# Supplementary Note: Substitutions in a Minibinder Modelled Against the LptC Periplasmic Protein of Xanthocytophaga

## The target surface and the starting binder

The surface covered by the binder was mostly one exposed β-strand of LptC, the periplasmic protein of the LPS export ABC transporter, here from Xanthocytophaga. Both the structures and the binding outcomes in this note were computed; none was measured.

Target sequence: MKNTLTKSKILTLGLVFCVLMTSCEEEAPAQQTGKYKGPKREEDNMELIMTDSARLSVRLQAPKLLVMQNEDQHFTKGIFIEFYNKNGVKTTTLRADKGVQYRSTNVHIALGNVIVTNLEKNQTLKTERLNWNPDTKKLYTDKFVTIITPEERIEGTGLEAKQDFSSYTMRKISGVFSVDQ

Starting binder sequence: NSNKTSKIRIYVDEDGNIIVEMGGEIIRFPPDSSVREIVRALEKRNPSYSVKSLYRVIKEFFRLLERQQ

Predicted starting complex, target first:
Amino acid sequence: MKNTLTKSKILTLGLVFCVLMTSCEEEAPAQQTGKYKGPKREEDNMELIMTDSARLSVRLQAPKLLVMQNEDQHFTKGIFIEFYNKNGVKTTTLRADKGVQYRSTNVHIALGNVIVTNLEKNQTLKTERLNWNPDTKKLYTDKFVTIITPEERIEGTGLEAKQDFSSYTMRKISGVFSVDQ
Amino acid sequence: NSNKTSKIRIYVDEDGNIIVEMGGEIIRFPPDSSVREIVRALEKRNPSYSVKSLYRVIKEFFRLLERQQ
Repeated sequence: MKNTLTKSKILTLGLVFCVLMTSCEEEAPAQQTGKYKGPKREEDNMELIMTDSARLSVRLQAPKLLVMQNEDQHFTKGIFIEFYNKNGVKTTTLRADKGVQYRSTNVHIALGNVIVTNLEKNQTLKTERLNWNPDTKKLYTDKFVTIITPEERIEGTGLEAKQDFSSYTMRKISGVFSVDQ
Repeated sequence: NSNKTSKIRIYVDEDGNIIVEMGGEIIRFPPDSSVREIVRALEKRNPSYSVKSLYRVIKEFFRLLERQQ
């Protein structure tokens, strides 16, 4: 078994796993022990900054992050996200009781008492689950959604929106609107 | 003309009709109704409402539907 261009330099001469030469394991990902399914990493008070064209686009804060063996990320003690427009102005905030990011799709899911505040339009959106895809810059859900402004209360099932809330649509819409006389 | 406002409720029923609840009345519009058709009908039914305000509200409701996206 002599593929010399791999880690064959490990010189396994038998079972090198035992050698303290695997002493490189500190920089390597944690070794898998088979059936262990707990997190491989935990972080407290994490912050993630995302940029678009070298401009701040998203800031995510969470009290607790668990990184799972498959690299899925669980935000078990809440999430708070700030969205910025192309002029560097914060336009939208999101909070939820929990969050999950799936590695395979990069989709984030906000779960529980989801509140999105559009600071520019003085709008508050409430739902129980909201999906965010940073690659497409879209927010969406198939759940019941309430949107409240000083003048309107709109309810619906299902929403698709741009992450800056410049546009959105809903299914099964019912709304109460103010009309001048 | 006063600076009063009123609340109206707008939704789509199971058959796709656009339902407007205005002044205690329920008014049904076919699924293919336009914004202009609805606003004209509402104005005729209740002339005290601002046409500009009715147009704004009905257009906004249609924007939230997929018809004007």

The target strand ran from S174 to D180, with Q181 just beyond it. Its hydrophobic side chains, V176, F177 and V179, were interspersed with small or polar residues, and E152 and I154 lay on a neighbouring strand. The 69-residue binder met this surface with two elements. Its strand 1 paired with the target strand through backbone hydrogen bonds from S6, I8 and I10 to the target's V179, F177 and G175. Its helix 2 laid V57, F61 and L64 over the target's F177, V179 and I154. A loop carrying S48, Y49 and S50 reached the target's D180 and Q181. The starting design served as the first running best.

## The loop at D180 and the strand and helix beside it

The first variant carried S50→N, in the loop just before helix 2. It was predicted to yield a binder that gripped the target about as firmly as the running best, which was therefore kept. S50 had made a backbone hydrogen bond to the target's D180 and rested against that residue, and N50 did both as well. The preserved backbone bond probably explains the small effect of the new side chain.

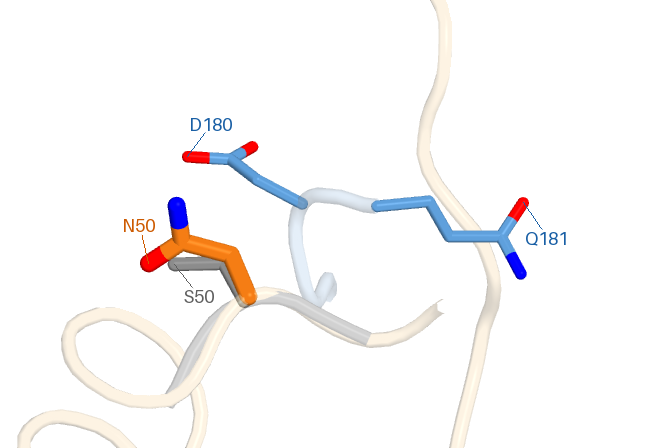
Close-up of S50→N with the target's D180 and Q181, showing the old side chain in gray, the new one in orange and the target residues in blue, with the old binder laid onto the new pose. Only one of the repeated predictions is pictured each time, with dashes for its possible hydrogen bonds; the text follows the consensus of the predictions, so the two can differ.

The next variant combined S6→A in strand 1, S50→N in the loop, and F61→Y and L65→I in helix 2. The model suggested that this set left affinity for the target higher than before, and it became the running best. A6 kept the backbone bond to the target's V179 and now touched Q181. Y61 still covered the target's F177, while its side chain gained a hydrogen bond to the backbone of I173. I65 made firmer contact with I173 than L65 had, and the binder's Q68 newly reached M170. T5 lost its contact with D180. The added tyrosine hydroxyl may have helped, since it can hydrogen-bond where phenylalanine cannot, but S6→A, F61→Y and L65→I were not separated. S50→N had been neutral alone.

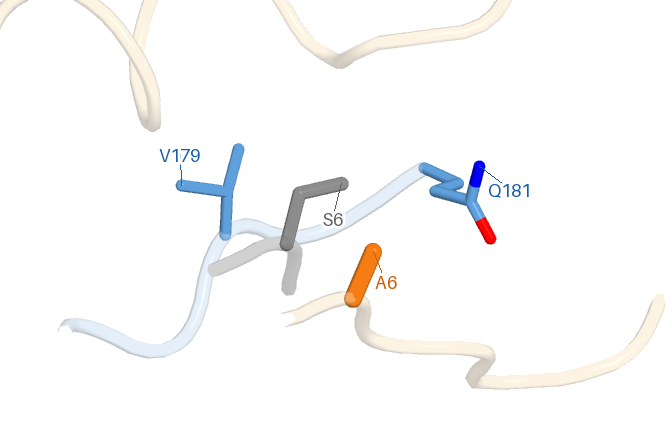
Close-up of S6→A with the target's V179 and Q181.

## Helix position 60 and the middle of strand 1

E60→T changed a helix 2 residue facing the target's E152. The predicted verdict was essentially unchanged binding, and the running best stayed in place. E60 had placed a negative charge near another negative charge. T60 removed that clash but made only slight contact with E152 and F177, and Q68 lost its packing against M170. Relief from repulsion may have been offset by the lack of any strong new contact.

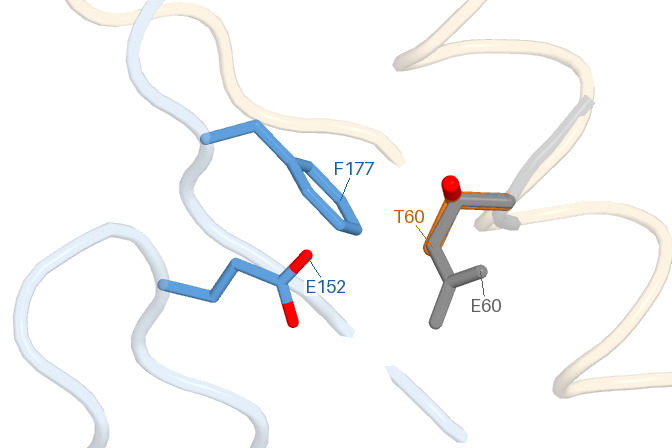
Close-up of E60→T with the target's E152 and F177.

R9→N altered the middle of strand 1. This variant was predicted to yield a binder that gripped the target far less firmly than the running best, and it was not carried forward. R9 had formed a salt bridge with the target's E155, a hydrogen bond to S174 and a contact with V176. N9 retained only faint contact with G175 and V176, and Q68 also lost its contacts with M170. The likely reason is that asparagine is shorter and uncharged, so it could not replace the arginine's interactions.

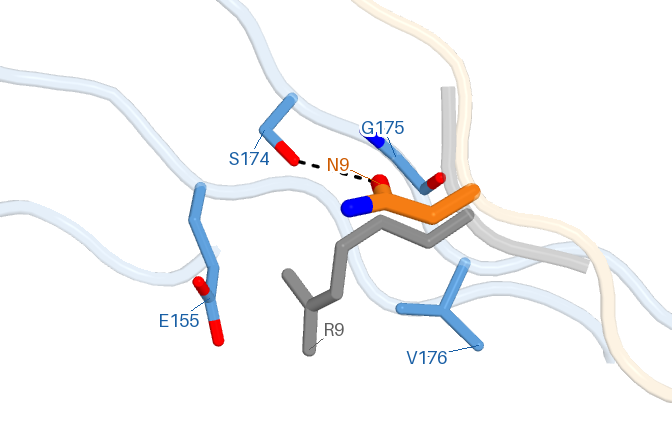
Close-up of R9→N with the target's E155, S174, G175 and V176.

With I8→V, also in strand 1, the model suggested that affinity for the target stayed about where it was, and the running best was retained. Both I8 and V8 made a backbone hydrogen bond to the target's F177 and lay against V179. Valine is slightly smaller but equally nonpolar, which plausibly accounts for the similar result.

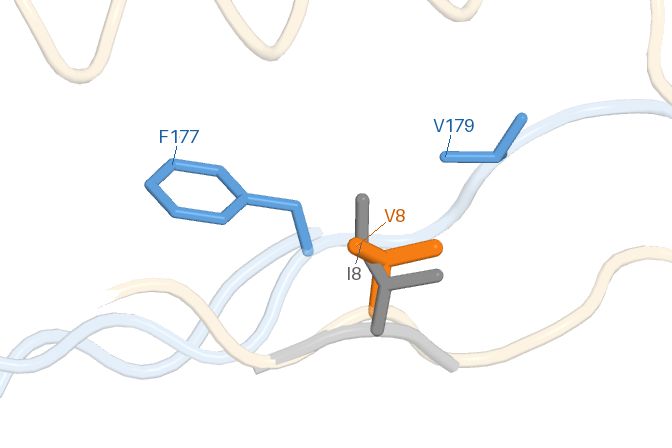
Close-up of I8→V with the target's F177 and V179.

E60→R returned to the helix position opposite the target's E152. The predicted verdict was greatly improved binding, and this variant became the new running best. Where E60 had faced a like charge, R60 formed a salt bridge with E152 and also covered part of F177. Replacing repulsion with attraction is the probable source of the gain.

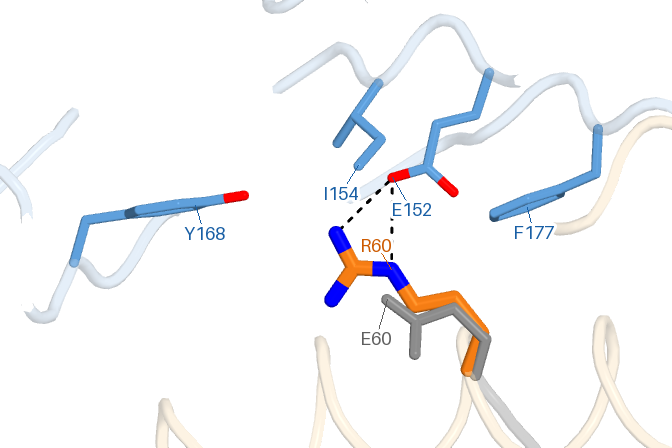
Close-up of E60→R with the target's E152, I154, Y168 and F177.

## The hydrophobic centre and the E152 contact

The following variant joined I10→V in strand 1, S48→P in the loop, and S53→K and V57→M in helix 2. It was predicted to yield a binder that held the target far less firmly than the running best, which stayed as it was. Before the change, I10 and V57 had both covered the target's F177, and S53 had hydrogen-bonded to the backbone of D180. The model could not place the altered binder reliably, so its contacts neither explain the loss nor show which substitution caused it.

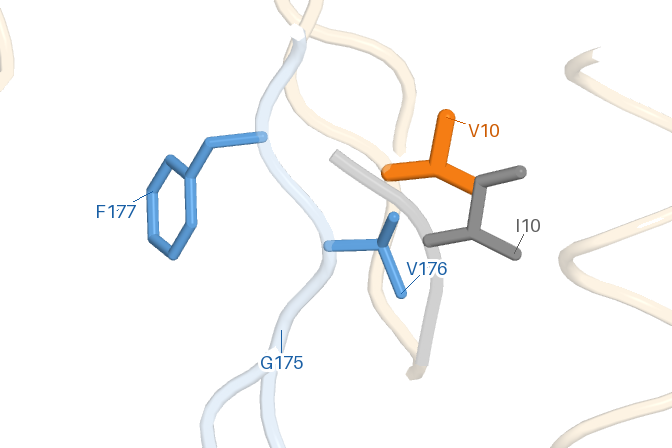
Close-up of I10→V with the target's G175, V176 and F177.

R60→L then tested a nonpolar side chain at the helix position beside E152. The model suggested that it left affinity for the target far lower than before, and R60 was kept. L60 still touched the target's E152 and F177, but the salt bridge from position 60 was gone. The binder's R56 formed a salt bridge with E152 instead, evidently without making up the deficit. A greasy side chain next to an acidic one is a plausible cause.

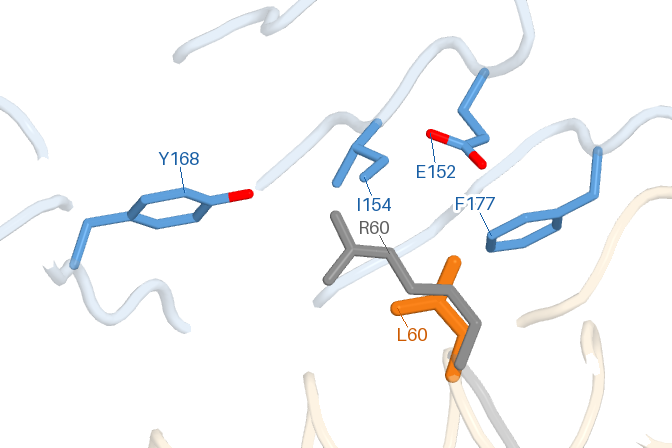
Close-up of R60→L with the target's E152, I154, Y168 and F177.

R60→S placed a small polar residue at the same site. The predicted verdict was reduced binding, and the running best again stood. S60 had only slight contact with the target's E152 and F177. Elsewhere, Y49 lost its contact with Q181, and L64 lost its contact with F177. Serine is probably too short, and has no charge, to do the work of R60.

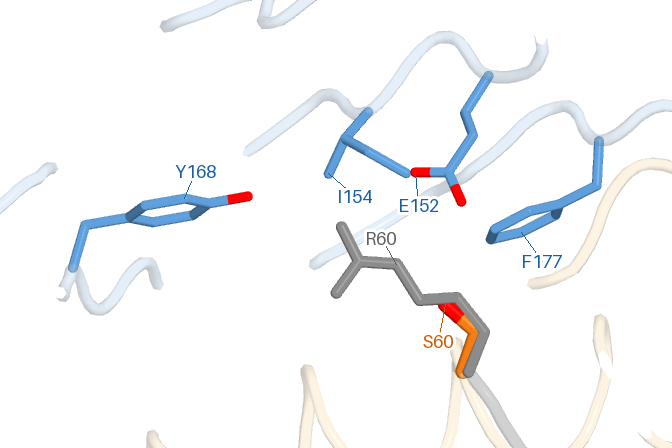
Close-up of R60→S with the target's E152, I154, Y168 and F177.

## The strand edge and the outer helix

Four substitutions came next: A6→V and R9→Y in strand 1, N50→S in the loop and R56→N in helix 2. Together they were predicted to yield a binder that gripped the target less firmly than the running best, so none was adopted. V6 and S50 reproduced the contacts of A6 and N50. Y9 touched the target's S174, G175 and V176 but lost the hydrogen bond to S174, while N56 lost the side-chain bond that R56 had made to the backbone of S178. New contacts from T5 and Q68 did not prevent the decline. The two lost hydrogen bonds may have contributed, though the set does not separate them.

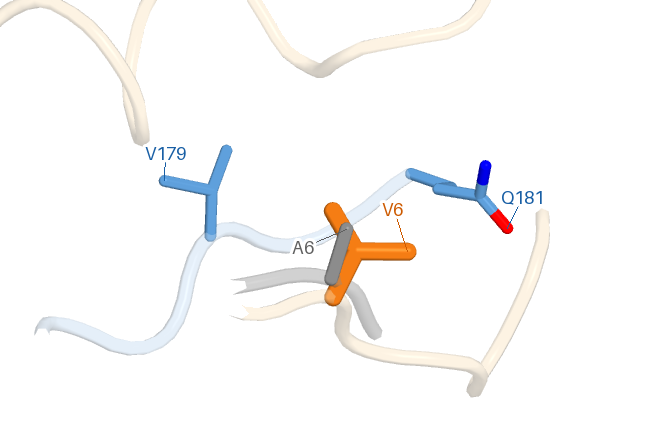
Close-up of A6→V with the target's V179 and Q181.

V12→Q sat near the end of strand 1. The model suggested that it left affinity for the target about where it was, and the running best did not change. V12 and Q12 alike came only marginally near the target's I173, so the site probably had little influence on binding.

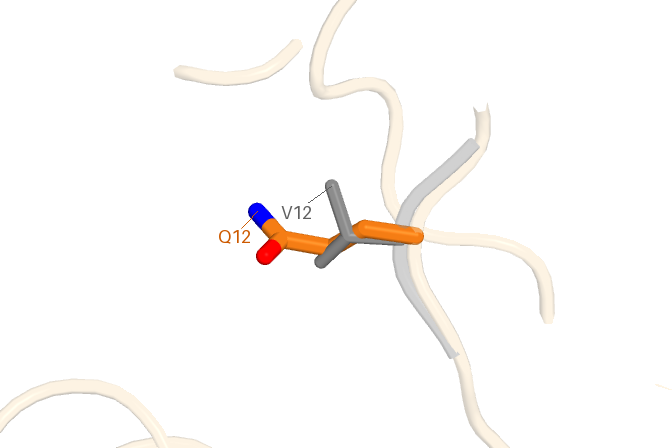
Close-up of V12→Q, where no target residue is near enough to be drawn.

R67→K was a like-for-like change of charge in helix 2. The predicted verdict was virtually unchanged binding, and R67 was retained. Neither side chain held a steady contact with the target, which fits the flat result.

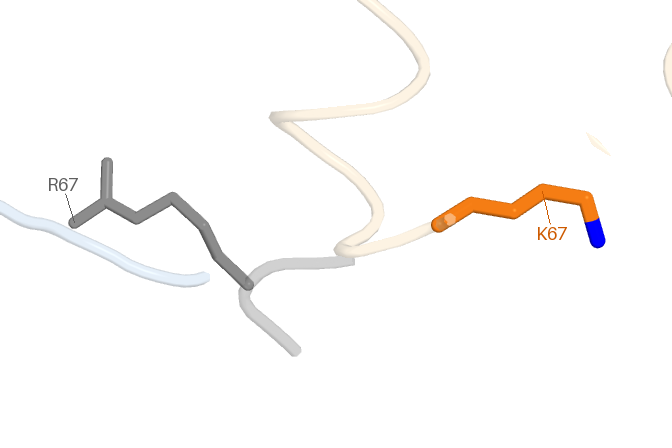
Close-up of R67→K with the old binder laid onto the new pose, where no target residue is near enough to be drawn.

Another set combined K4→Q in the loop before strand 1, R9→E in strand 1, and R56→E and R67→K in helix 2. It was predicted to yield a binder with a weaker grip on the target than the running best, and it was set aside. Q4 kept the backbone bond to the target's Q181. E9 still touched V176 but lost the hydrogen bond to S174, E56 lost its bond to the backbone of S178, and S53 no longer touched V179. K67 gained a contact with T169. R67→K had been neutral alone; swapping positive for negative charge at positions 9 and 56 may have hurt, but their shares are unknown.

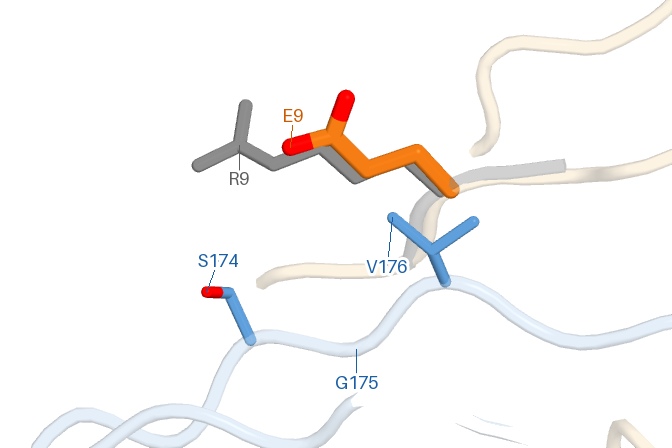
Close-up of R9→E with the target's S174, G175 and V176.

## The helix–strand core

L64→F enlarged a hydrophobic side chain in helix 2. The model suggested that it left affinity for the target far lower than before, and L64 stayed. Both residues touched the target's I154, I173 and F177, so the listed contacts do not account for the drop. The bulkier aromatic ring may have fitted poorly, but that is only a guess.

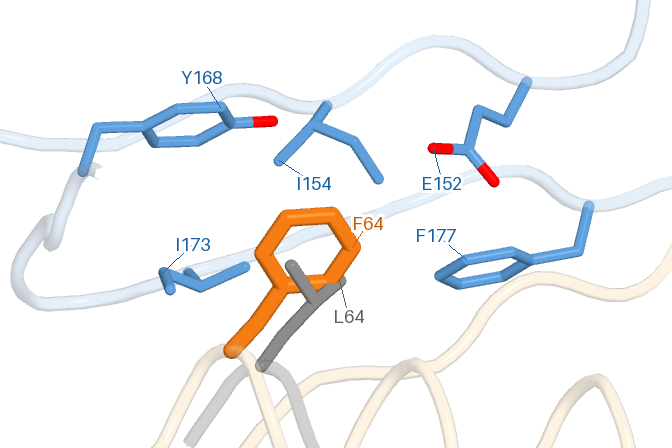
Close-up of L64→F with the target's E152, I154, Y168, I173 and F177.

I10→S changed the strand residue facing the target's F177. The predicted verdict was reduced binding, and I10 was kept. S10 preserved the backbone hydrogen bond to G175 but lost the contact with F177, while Q68 gained a bond to the backbone of I173. A small polar side chain probably could not replace the nonpolar cover that isoleucine gave F177.

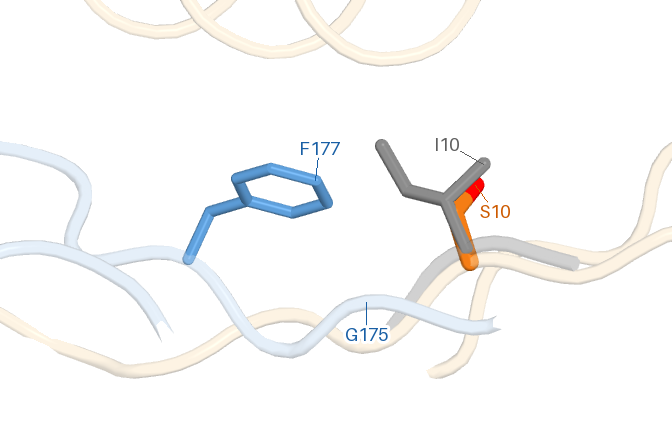
Close-up of I10→S with the target's G175 and F177.

A further variant contained K7→Q and R9→Q in strand 1 with S53→Y and V57→D in helix 2. It was predicted to yield a binder that gripped the target far less firmly than the running best, which remained in place. K7 and R9 had bonded to the target's S178 and S174, S53 to the backbone of D180, and V57 had covered F177 and V179. No dependable arrangement emerged for the altered interface, so the cause cannot be assigned.

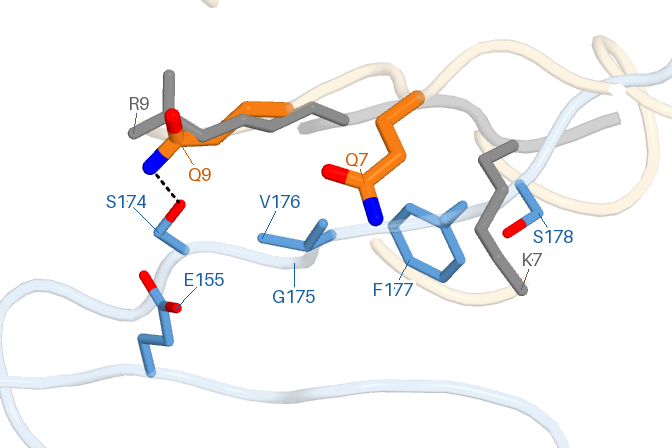
Close-up of R9→Q and K7→Q with the target's E155, S174, G175, V176, F177 and S178.

The set R9→H and Y11→S in strand 1, with S53→D and L64→Q in helix 2, touched both halves of the interface. The model suggested that it left affinity for the target far lower than before, and the running best was unchanged. Y11 had rested on the target's S174, and L64 on I154, I173 and F177. Here too the binder's placement was uncertain, leaving the individual effects unresolved.

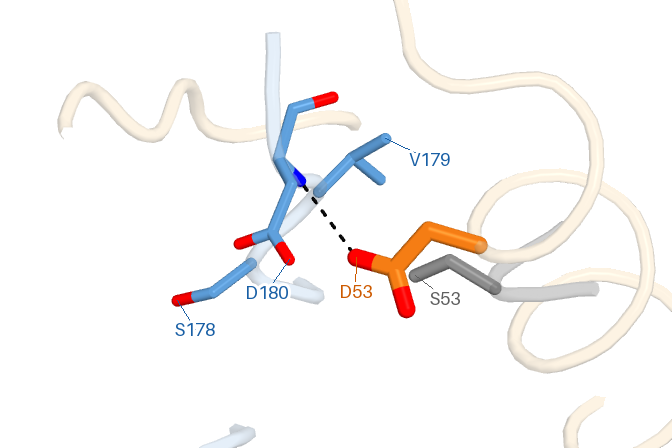
Close-up of S53→D with the target's S178, V179 and D180.

## The final interface and what the target favors

The overall best was the E60→R variant, which also carried S6→A, S50→N, F61→Y and L65→I. Its predicted affinity was far higher than that of the starting design.

Final binder sequence: NSNKTAKIRIYVDEDGNIIVEMGGEIIRFPPDSSVREIVRALEKRNPSYNVKSLYRVIKRYFRLIERQQ

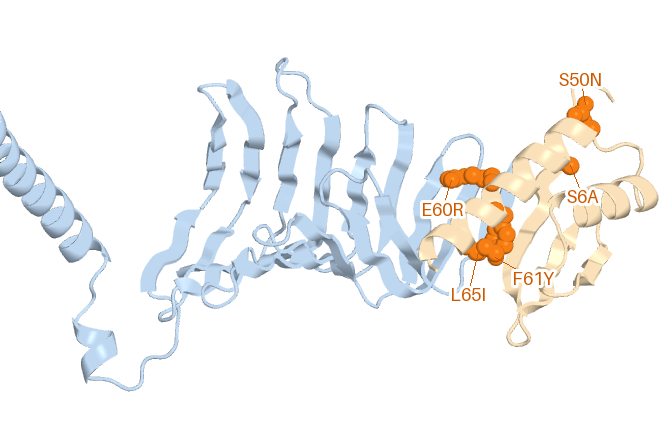
The whole final complex, with the target in pale blue, the binder in pale orange and the side chains that differ from the start as orange spheres.

The predictions favor a binder strand that pairs with the target's 174–180 strand and a helix that covers its hydrophobic side chains. Position 60 gave the clearest lesson: arginine, opposite the target's E152, was preferred over glutamate, threonine, serine and leucine. At position 9, arginine is the safest choice; asparagine alone was strongly disfavored, and tyrosine, glutamate, glutamine and histidine appeared only in sets that fared worse. R56 also seems worth keeping, although its replacements were never tested alone.

Against the target's F177, position 10 calls for a sizeable nonpolar residue such as isoleucine, and serine should be avoided. Leucine suits position 64, where phenylalanine was much worse despite similar contacts. Y61 is a reasonable choice, but its benefit was not isolated. S53 and V57 are best left alone, with the caution that they changed only within larger sets. Positions 8, 12, 50 and 67 tolerated the single changes tried, which makes them better places for variation than the charged and hydrophobic centre.